Variants of a nanobody against a Nitrospirota PilZ domain-containing protein

Target, PilZ domain-containing protein: MKNQRKHERVHVQFRSHFSMKGKMLAGDGDLTDLSPGGCRILSPVQVLVGAEVELCIFPGDSANPILIDGATVRWCRPNEFGLSFTKIRVPVQRQLTDVWRKLAKPA

Starting nanobody (VHH): QLQLVESGGGLVQAGGSMRLSCAASRNIRRYVRGWHRQAPGKQRELVAKIVFEFGFYADSVKGRFTISRDNTKNTVYLQMNSLKVEDTAVYYCAADDWLGEEVYWGQGTQVTVSS

Structure prediction before any mutation:
């Protein structure tokens, strides 16, 4: 039985851009769920489970973009896929956690 | 119909610097722009790409090369510092649209790094 210290996912609607690591192919999508460790992307771009992407998240008009150097596709369906963040620089992890904390208010 | 024109290649000593330029024949702000290289006997490899304002780099050049763009000139640059003999290659600029239909290539420019 696991001790579940998972951060909850907050429901958001952020613009995002992603590109396939080591390749020119890129796309955009709506980021609708966010935690410090992952997200869900709504996009018609076809991806494969296990694919690695770079991800840029746009949290709002005045907020700085969040650049995730690496994320892995954990699942995919038509028009959506889930990412786990696998390569994040320390300042970016703080930025991401700060954005998430502001939105993950206690019920 | 998109045309890419590279310039700036040539001969340079190891440790030196060089800047490559790639001008596009029309506005391609939404395209992914990149630089690839092909050394003799090797396959073409992605060196750097810029997606909007963010650059991504191969591990072998990270910290030494910088990709940038000037949207008013439809031009992308590759600033190459601390050049090594193993950076010797033909460098190609490339553009790929968000639709994923075509990759456009320049003709290539030779970069030769001498010891």
């Amino acid at each position: 039985m696991k001790n579940q210290r998972k951060h909850e996912r907050v429901h958001v609607q952020f613009r995002s851009h992603f590109s396939m690591k080591g390749k020119m192919l890129a796309g955009d999508g709506d980021l609708t769920d966010l935690s410090p460790g992952g997200c869900r992307i709504l996009s018609p771009v076809q991806v494969l489970v296990g694919a690695e992407v770079e991800l840029c998240i746009f949290p709002g008009d005045s907020a700085n973009p969040i650049l995730i150097d690496g994320a892995t596709v954990r699942w995919c369906r038509p028009n959506e896929f889930g990412l786990s963040f696998t390569k994040i620089r320390v300042p970016v992890q703080r930025q991401l956690t700060d954005v998430w904390r502001k939105l993950a208010k206690p019920a | 119909q998109l045309q890419l024109v590279e310039s700036g290649g040539g001969l340079v000593q190891a440790g030196g610097s060089m800047r490559l330029s790639c001008a596009a024949s029309r506005n391609i702000r939404r395209y992914v722009r990149g630089w690839h290289r092909q050394a003799p006997g090797k396959q073409r490899e992605l060196v750097a790409k810029i997606v909007f304002e963010f650059g991504f780099y191969a591990d072998s050049v990270k910290g030494r090369f910088t990709i940038s763009r000037d949207n008013t000139k439809n031009t992308v640059y590759l600033q190459m510092n601390s050049l090594k003999v193993e950076d010797t290659a033909v460098y190609y600029c490339a553009a790929d649209d968000w639709l994923g239909e075509e990759v456009y290539w320049g003709q290539g420019t030779q970069v030769t790094v001498s010891s």

The site comprised strands and loops around target H17–D28, together with target E54, C56, P65 and L67. In the starting model, binder V32, H36 and D96 surrounded target M24, binder K49 and R30 paired with target E54 and D28 respectively, and aromatic residues from CDR2 and CDR3 lay against the strands.

All structures and binding effects described here were computed, and none was measured experimentally. Numbering is sequential along each chain, and residues belong to the binder unless assigned to the target. Each variant was built from, and compared with, the best design so far (the incumbent).

1. V32L/D96E enlarged two residues, in CDR1 and CDR3, that both rested against target M24. The variant ranked far lower than the starting design. It could not be placed reliably on the target. Space around the methionine may have been limited, although the two mutations were not separated.

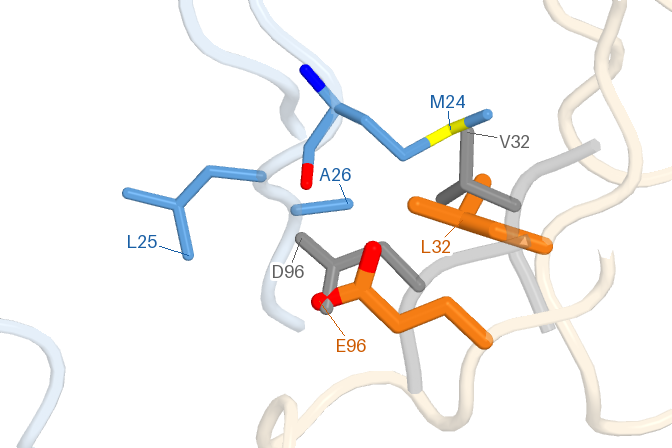
V32L/D96E beside target M24, L25 and A26, with old side chains in gray, new ones in orange and target residues in blue. The close-ups each come from a single predicted structure, whose polar contacts are dashed; a bond that most other predictions lack is treated as absent in the text.

2. R33K/F54L altered a CDR1 arginine that grazed target M24 and a CDR2 phenylalanine that lay against target C56, P65 and L67. Predicted binding was much weaker, and no dependable model of the complex emerged. Leucine may have covered this hydrophobic patch less well than the ring, but R33K could also have contributed.

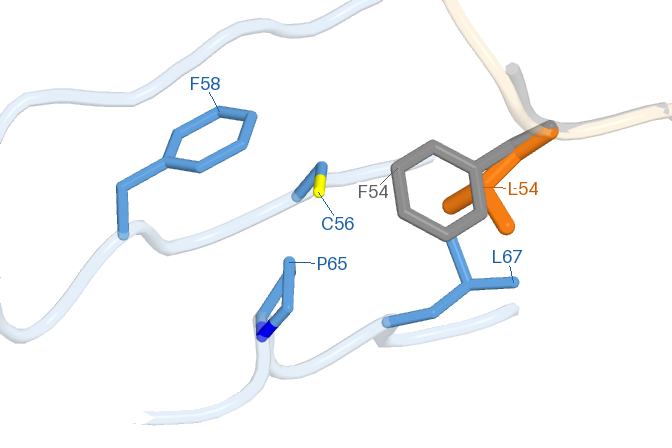
F54L, overlaid on the incumbent's pose, with target C56, F58, P65 and L67.

3. A94M lengthened a CDR3 residue that made only marginal contact with target M24. Predicted affinity decreased sharply. The binding orientation became uncertain, possibly because the long side chain did not fit where alanine had.

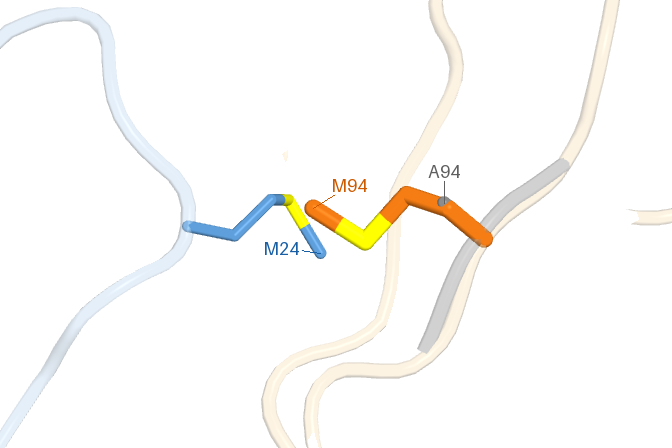
A94M, overlaid on the incumbent's pose, beside target M24.

4. K49I/D96I replaced two charged residues. K49, in CDR2, had formed a salt bridge with target E54 and hydrogen bonds to target S19 and the backbone of target M20 and K23, while D96 had touched target M24. The pair was predicted to diminish binding greatly, and yielded no reliable pose. An isoleucine side chain can make none of the lysine's polar bonds, a plausible cause alongside crowding at position 96.

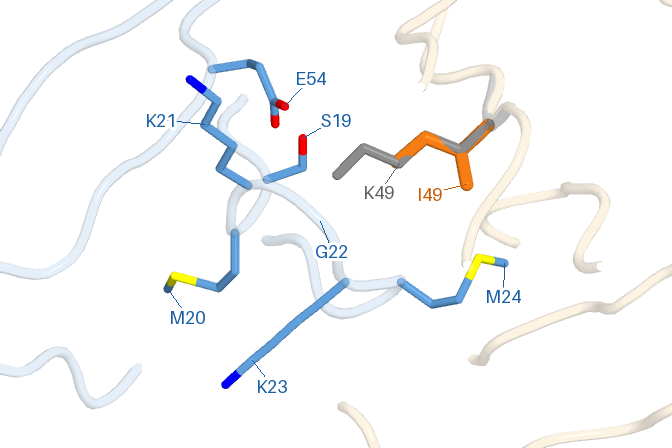
K49I, overlaid on the incumbent's pose, with target S19–M24 and E54.

5. D96A/L99N changed two CDR3 residues: the aspartate against target M24 and a leucine with no persistent target contact. This variant ranked far higher and became the incumbent. A96 still met target M24, while N99 formed a main-chain hydrogen bond with target A26, bonded to the backbone of target D28 and touched target V45. The salt bridge from R30 to target D28 was lost. Removing a charge beside the methionine and securing CDR3 along the strand may both have helped.

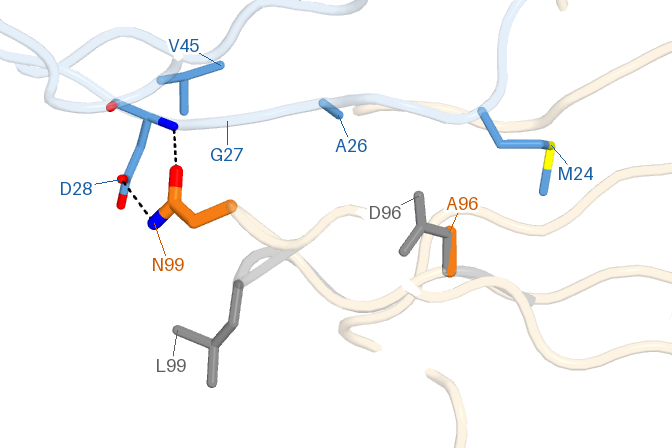
D96A/L99N, with the earlier binder overlaid on the new pose, near target M24, A26, D28 and V45.

6. N99D introduced a charge at the residue contacting target A26, D28 and V45. Predicted affinity was essentially unchanged, and the incumbent was retained. D99 kept only the main-chain bond to target A26, and R30 regained its salt bridge with target D28. Either these changes offset each other or the asparagine's additional contacts mattered little.

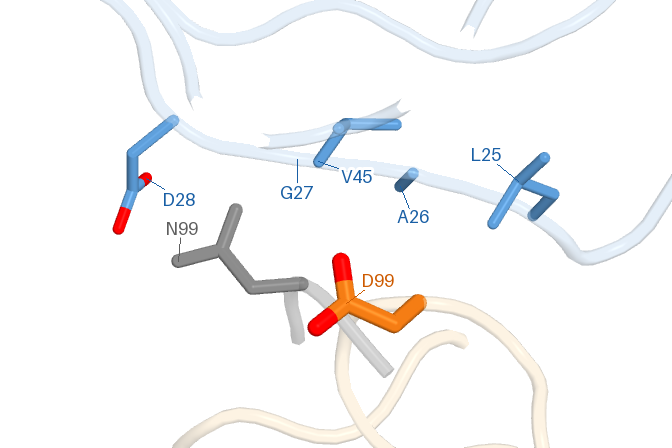
N99D with target L25–D28 and V45.

7. A96W put a large ring system in place of the alanine adjoining target M24. The mutation was expected to reduce affinity severely. No trustworthy pose was obtained, consistent with there being little room at position 96.

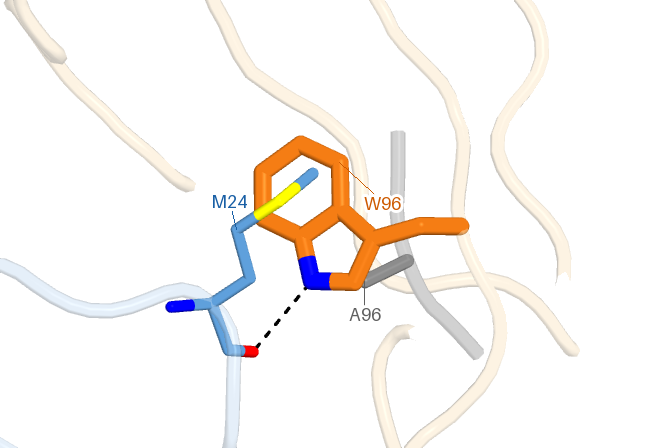
A96W beside target M24.

8. K49N/E101K shortened the lysine bonded to target S19, M20, K23 and E54, and reversed the charge of a CDR3 residue that brushed target L25. The variant ranked far below the incumbent and lacked a well-defined binding mode. Asparagine was probably too short to reach all the lysine's partners and could not form its salt bridge, though E101K was not tested alone.

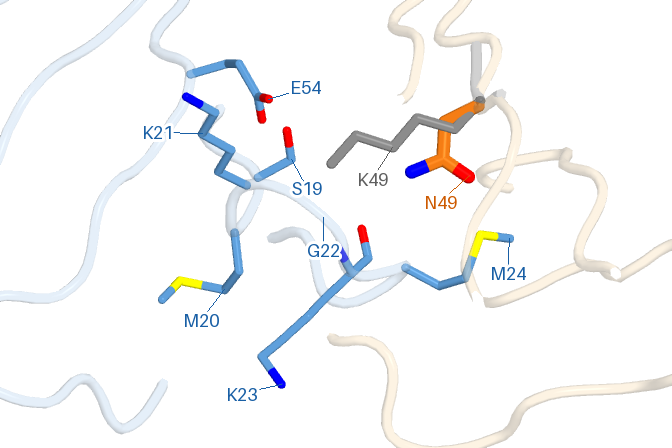
K49N, overlaid on the incumbent's pose, with target S19–M24 and E54.

9. V32K exchanged the valine against target M24 for a long, charged residue. Predicted binding became far weaker. The complex could not be modelled with confidence. Together with variant 1, this suggested that position 32 needed a compact, nonpolar side chain.

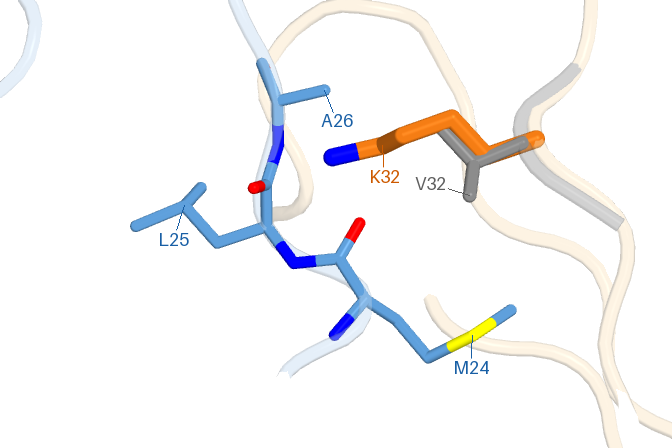
V32K, overlaid on the incumbent's pose, with target M24, L25 and A26.

10. F52V/A96L removed a CDR2 ring that lay on target H17 and enlarged the alanine next to target M24. A large decrease in predicted affinity followed. V52 still touched target H17, and L96 reached target M24 and L25, but V51 lost contact with target S19 and N99 lost its main-chain bond to target A26. Leucine may have pushed CDR3 away from the strand, and the missing ring may have added to the cost.

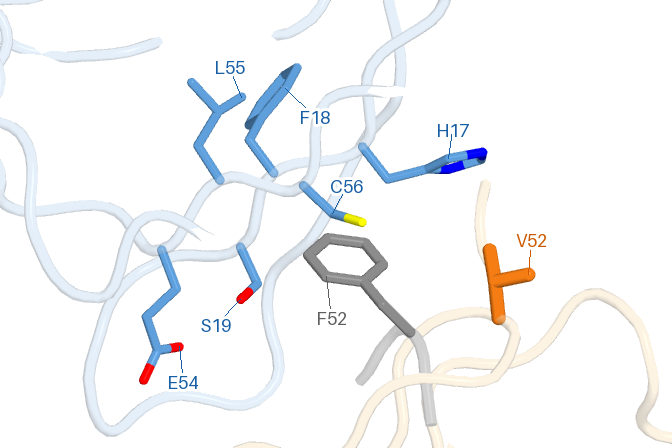
F52V with target H17–S19 and E54–C56.

11. W98I reduced the size of a CDR3 residue that spanned target H17, A26, G27 and D28. It was predicted to boost binding, and the variant became the incumbent. I98 contacted only target G27 and D28; elsewhere, A94 settled against target M24 and V51 lost contact with target S19. The smaller side chain may have let CDR3 sit closer to the target.

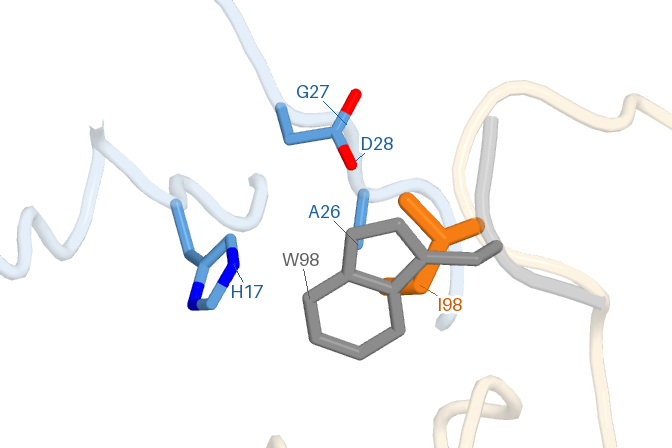
W98I with target H17, A26, G27 and D28.

12. I98N/N99K replaced the isoleucine on target G27 and D28, along with the asparagine that now bonded to target A26 and D28 and touched target G27 and V45. The variant ranked lower. N98 made a main-chain bond with target D28 and F52 reached target F58, but K99 only skimmed target A26 and V45. Losing the hydrogen bonds at position 99 probably outweighed these additions.

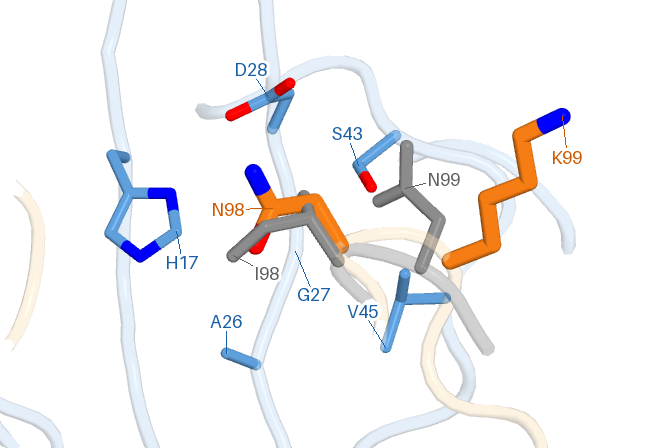
I98N/N99K with target H17, A26–D28, S43 and V45.

13. K49E reversed the charge of the residue that paired with target E54 and bonded to target S19, M20 and K23. Predicted affinity decreased steeply. The binder adopted a different pose, in which E49 formed a salt bridge with target R15 and both touched and hydrogen-bonded to target H17. Lost bonds and repulsion from target E54 likely disfavored the original arrangement.

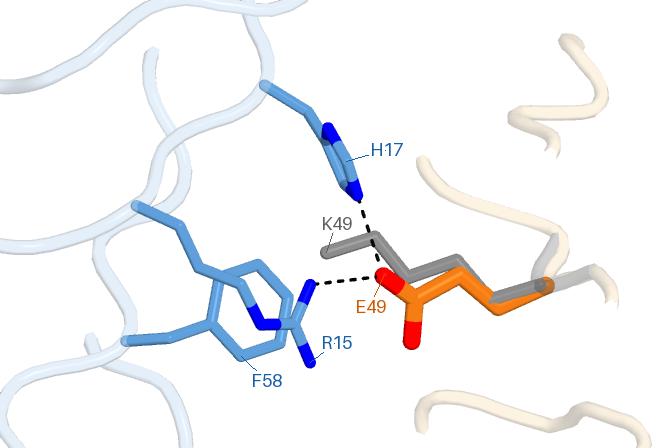
K49E, with the earlier binder overlaid on the new pose, near target R15, H17 and F58.

14. F52Y/D97L added a hydroxyl to the ring on target H17 and replaced a CDR3 aspartate that lightly touched target A26. Predicted binding was stronger, and both mutations were carried forward. Y52 stayed on target H17 and also met target D28, forming a hydrogen bond, whereas L97 had no lasting contact. F54 traded target L67 for target H17, and I98 left target D28. The tyrosine's new bond offered the most direct explanation, but removing the charge at position 97 may also have mattered.

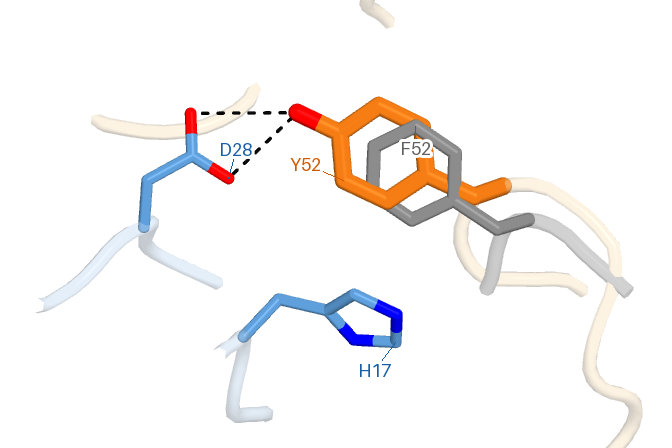
F52Y with target H17 and D28.

15. R33M/E101L made two charged residues nonpolar; they had grazed target M24 and L25, respectively. The variant ranked about level with the incumbent, which was kept. Both contacts remained marginal, suggesting that these positions contributed little to the interface.

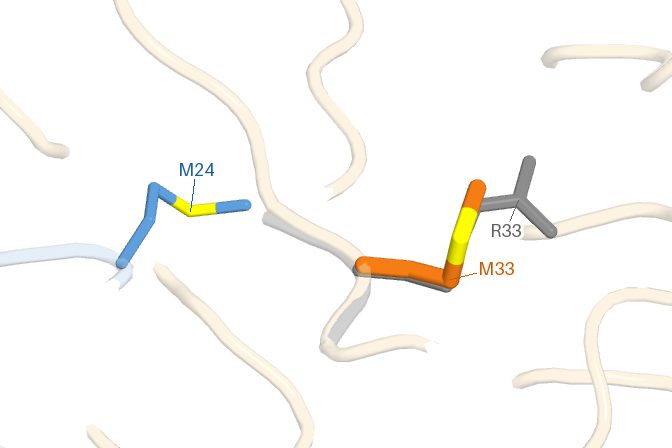
R33M beside target M24.

16. R29T/Y52G changed a CDR1 arginine without a stable target contact and removed the side chain engaging target H17 and D28. The combination was expected to reduce affinity. Neither new residue held a contact, and R30, F54 and N99 lost interactions with target D28, H17 and G27, respectively. The tyrosine may therefore have supported neighboring contacts as well as making its own.

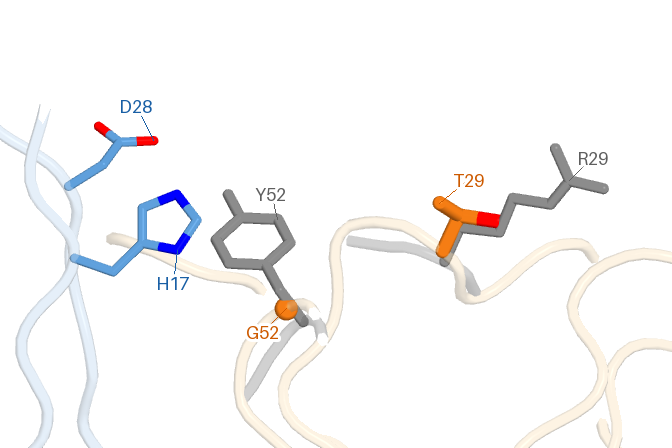
R29T/Y52G with target H17 and D28.

17. Y52D/E53D replaced the same tyrosine, on target H17 and D28, and shortened an adjacent glutamate that had no consistent target partner. Predicted binding was weaker. D52 touched and hydrogen-bonded to target H17 but did not engage target D28, D53 remained free, and F54 lost target H17. A small acidic residue near target D28 was probably a poor substitute for the ring, although an effect of E53D could not be excluded.

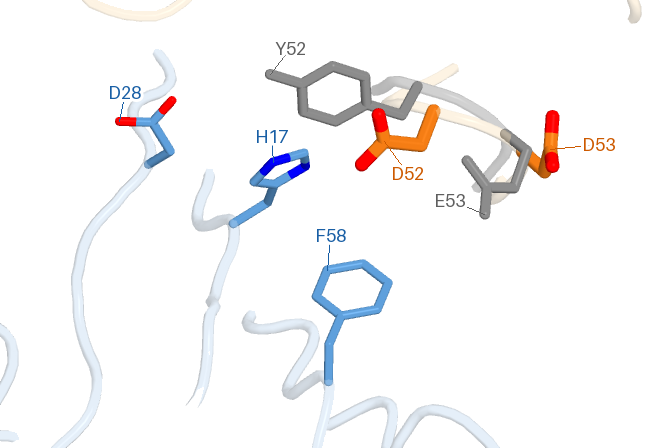
Y52D/E53D with target H17, D28 and F58.

Variant 14 was the best design overall. It carried F52Y/D96A/D97L/W98I/L99N, ranked far higher than the starting design and had a confidently predicted interface.

Final nanobody: QLQLVESGGGLVQAGGSMRLSCAASRNIRRYVRGWHRQAPGKQRELVAKIVYEFGFYADSVKGRFTISRDNTKNTVYLQMNSLKVEDTAVYYCAAALINGEEVYWGQGTQVTVSS

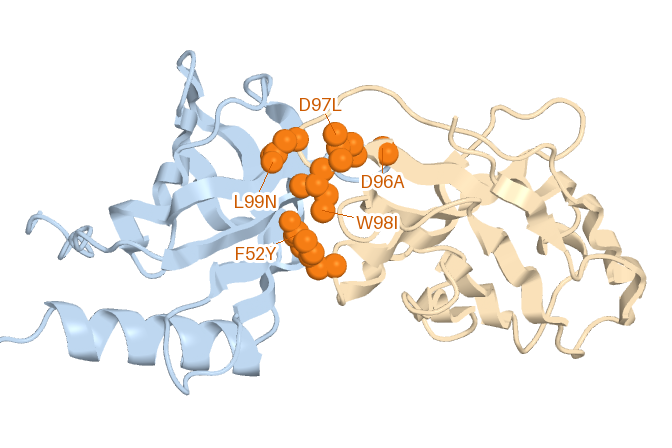
The final complex, with the target in pale blue, the binder in pale orange and side chains that differ from the start as orange spheres.

Overall, the predictions favored a close-fitting, largely nonpolar enclosure for target M24, supplied by V32, H36, A94, A96 and V103. Valine at position 32 and alanine at 94 and 96 suited it best among the residues tried. Lysine was favored at position 49, where its length and charge linked target S19 and E54 with the target loop backbone. Aromatic residues at 52, 54 and 56 covered target H17, C56, P65 and L67, with tyrosine at 52 also bonding to target D28. Along target A26–D28, the models preferred isoleucine to tryptophan at 98, and asparagine or aspartate at 99, both of which kept the main-chain bond to target A26.

The predictions argued against added bulk at positions 32, 94 and 96, charge at 32, replacement of K49 and, on the evidence of paired mutations only, lysine at 99 or loss of the rings at 52 and 54.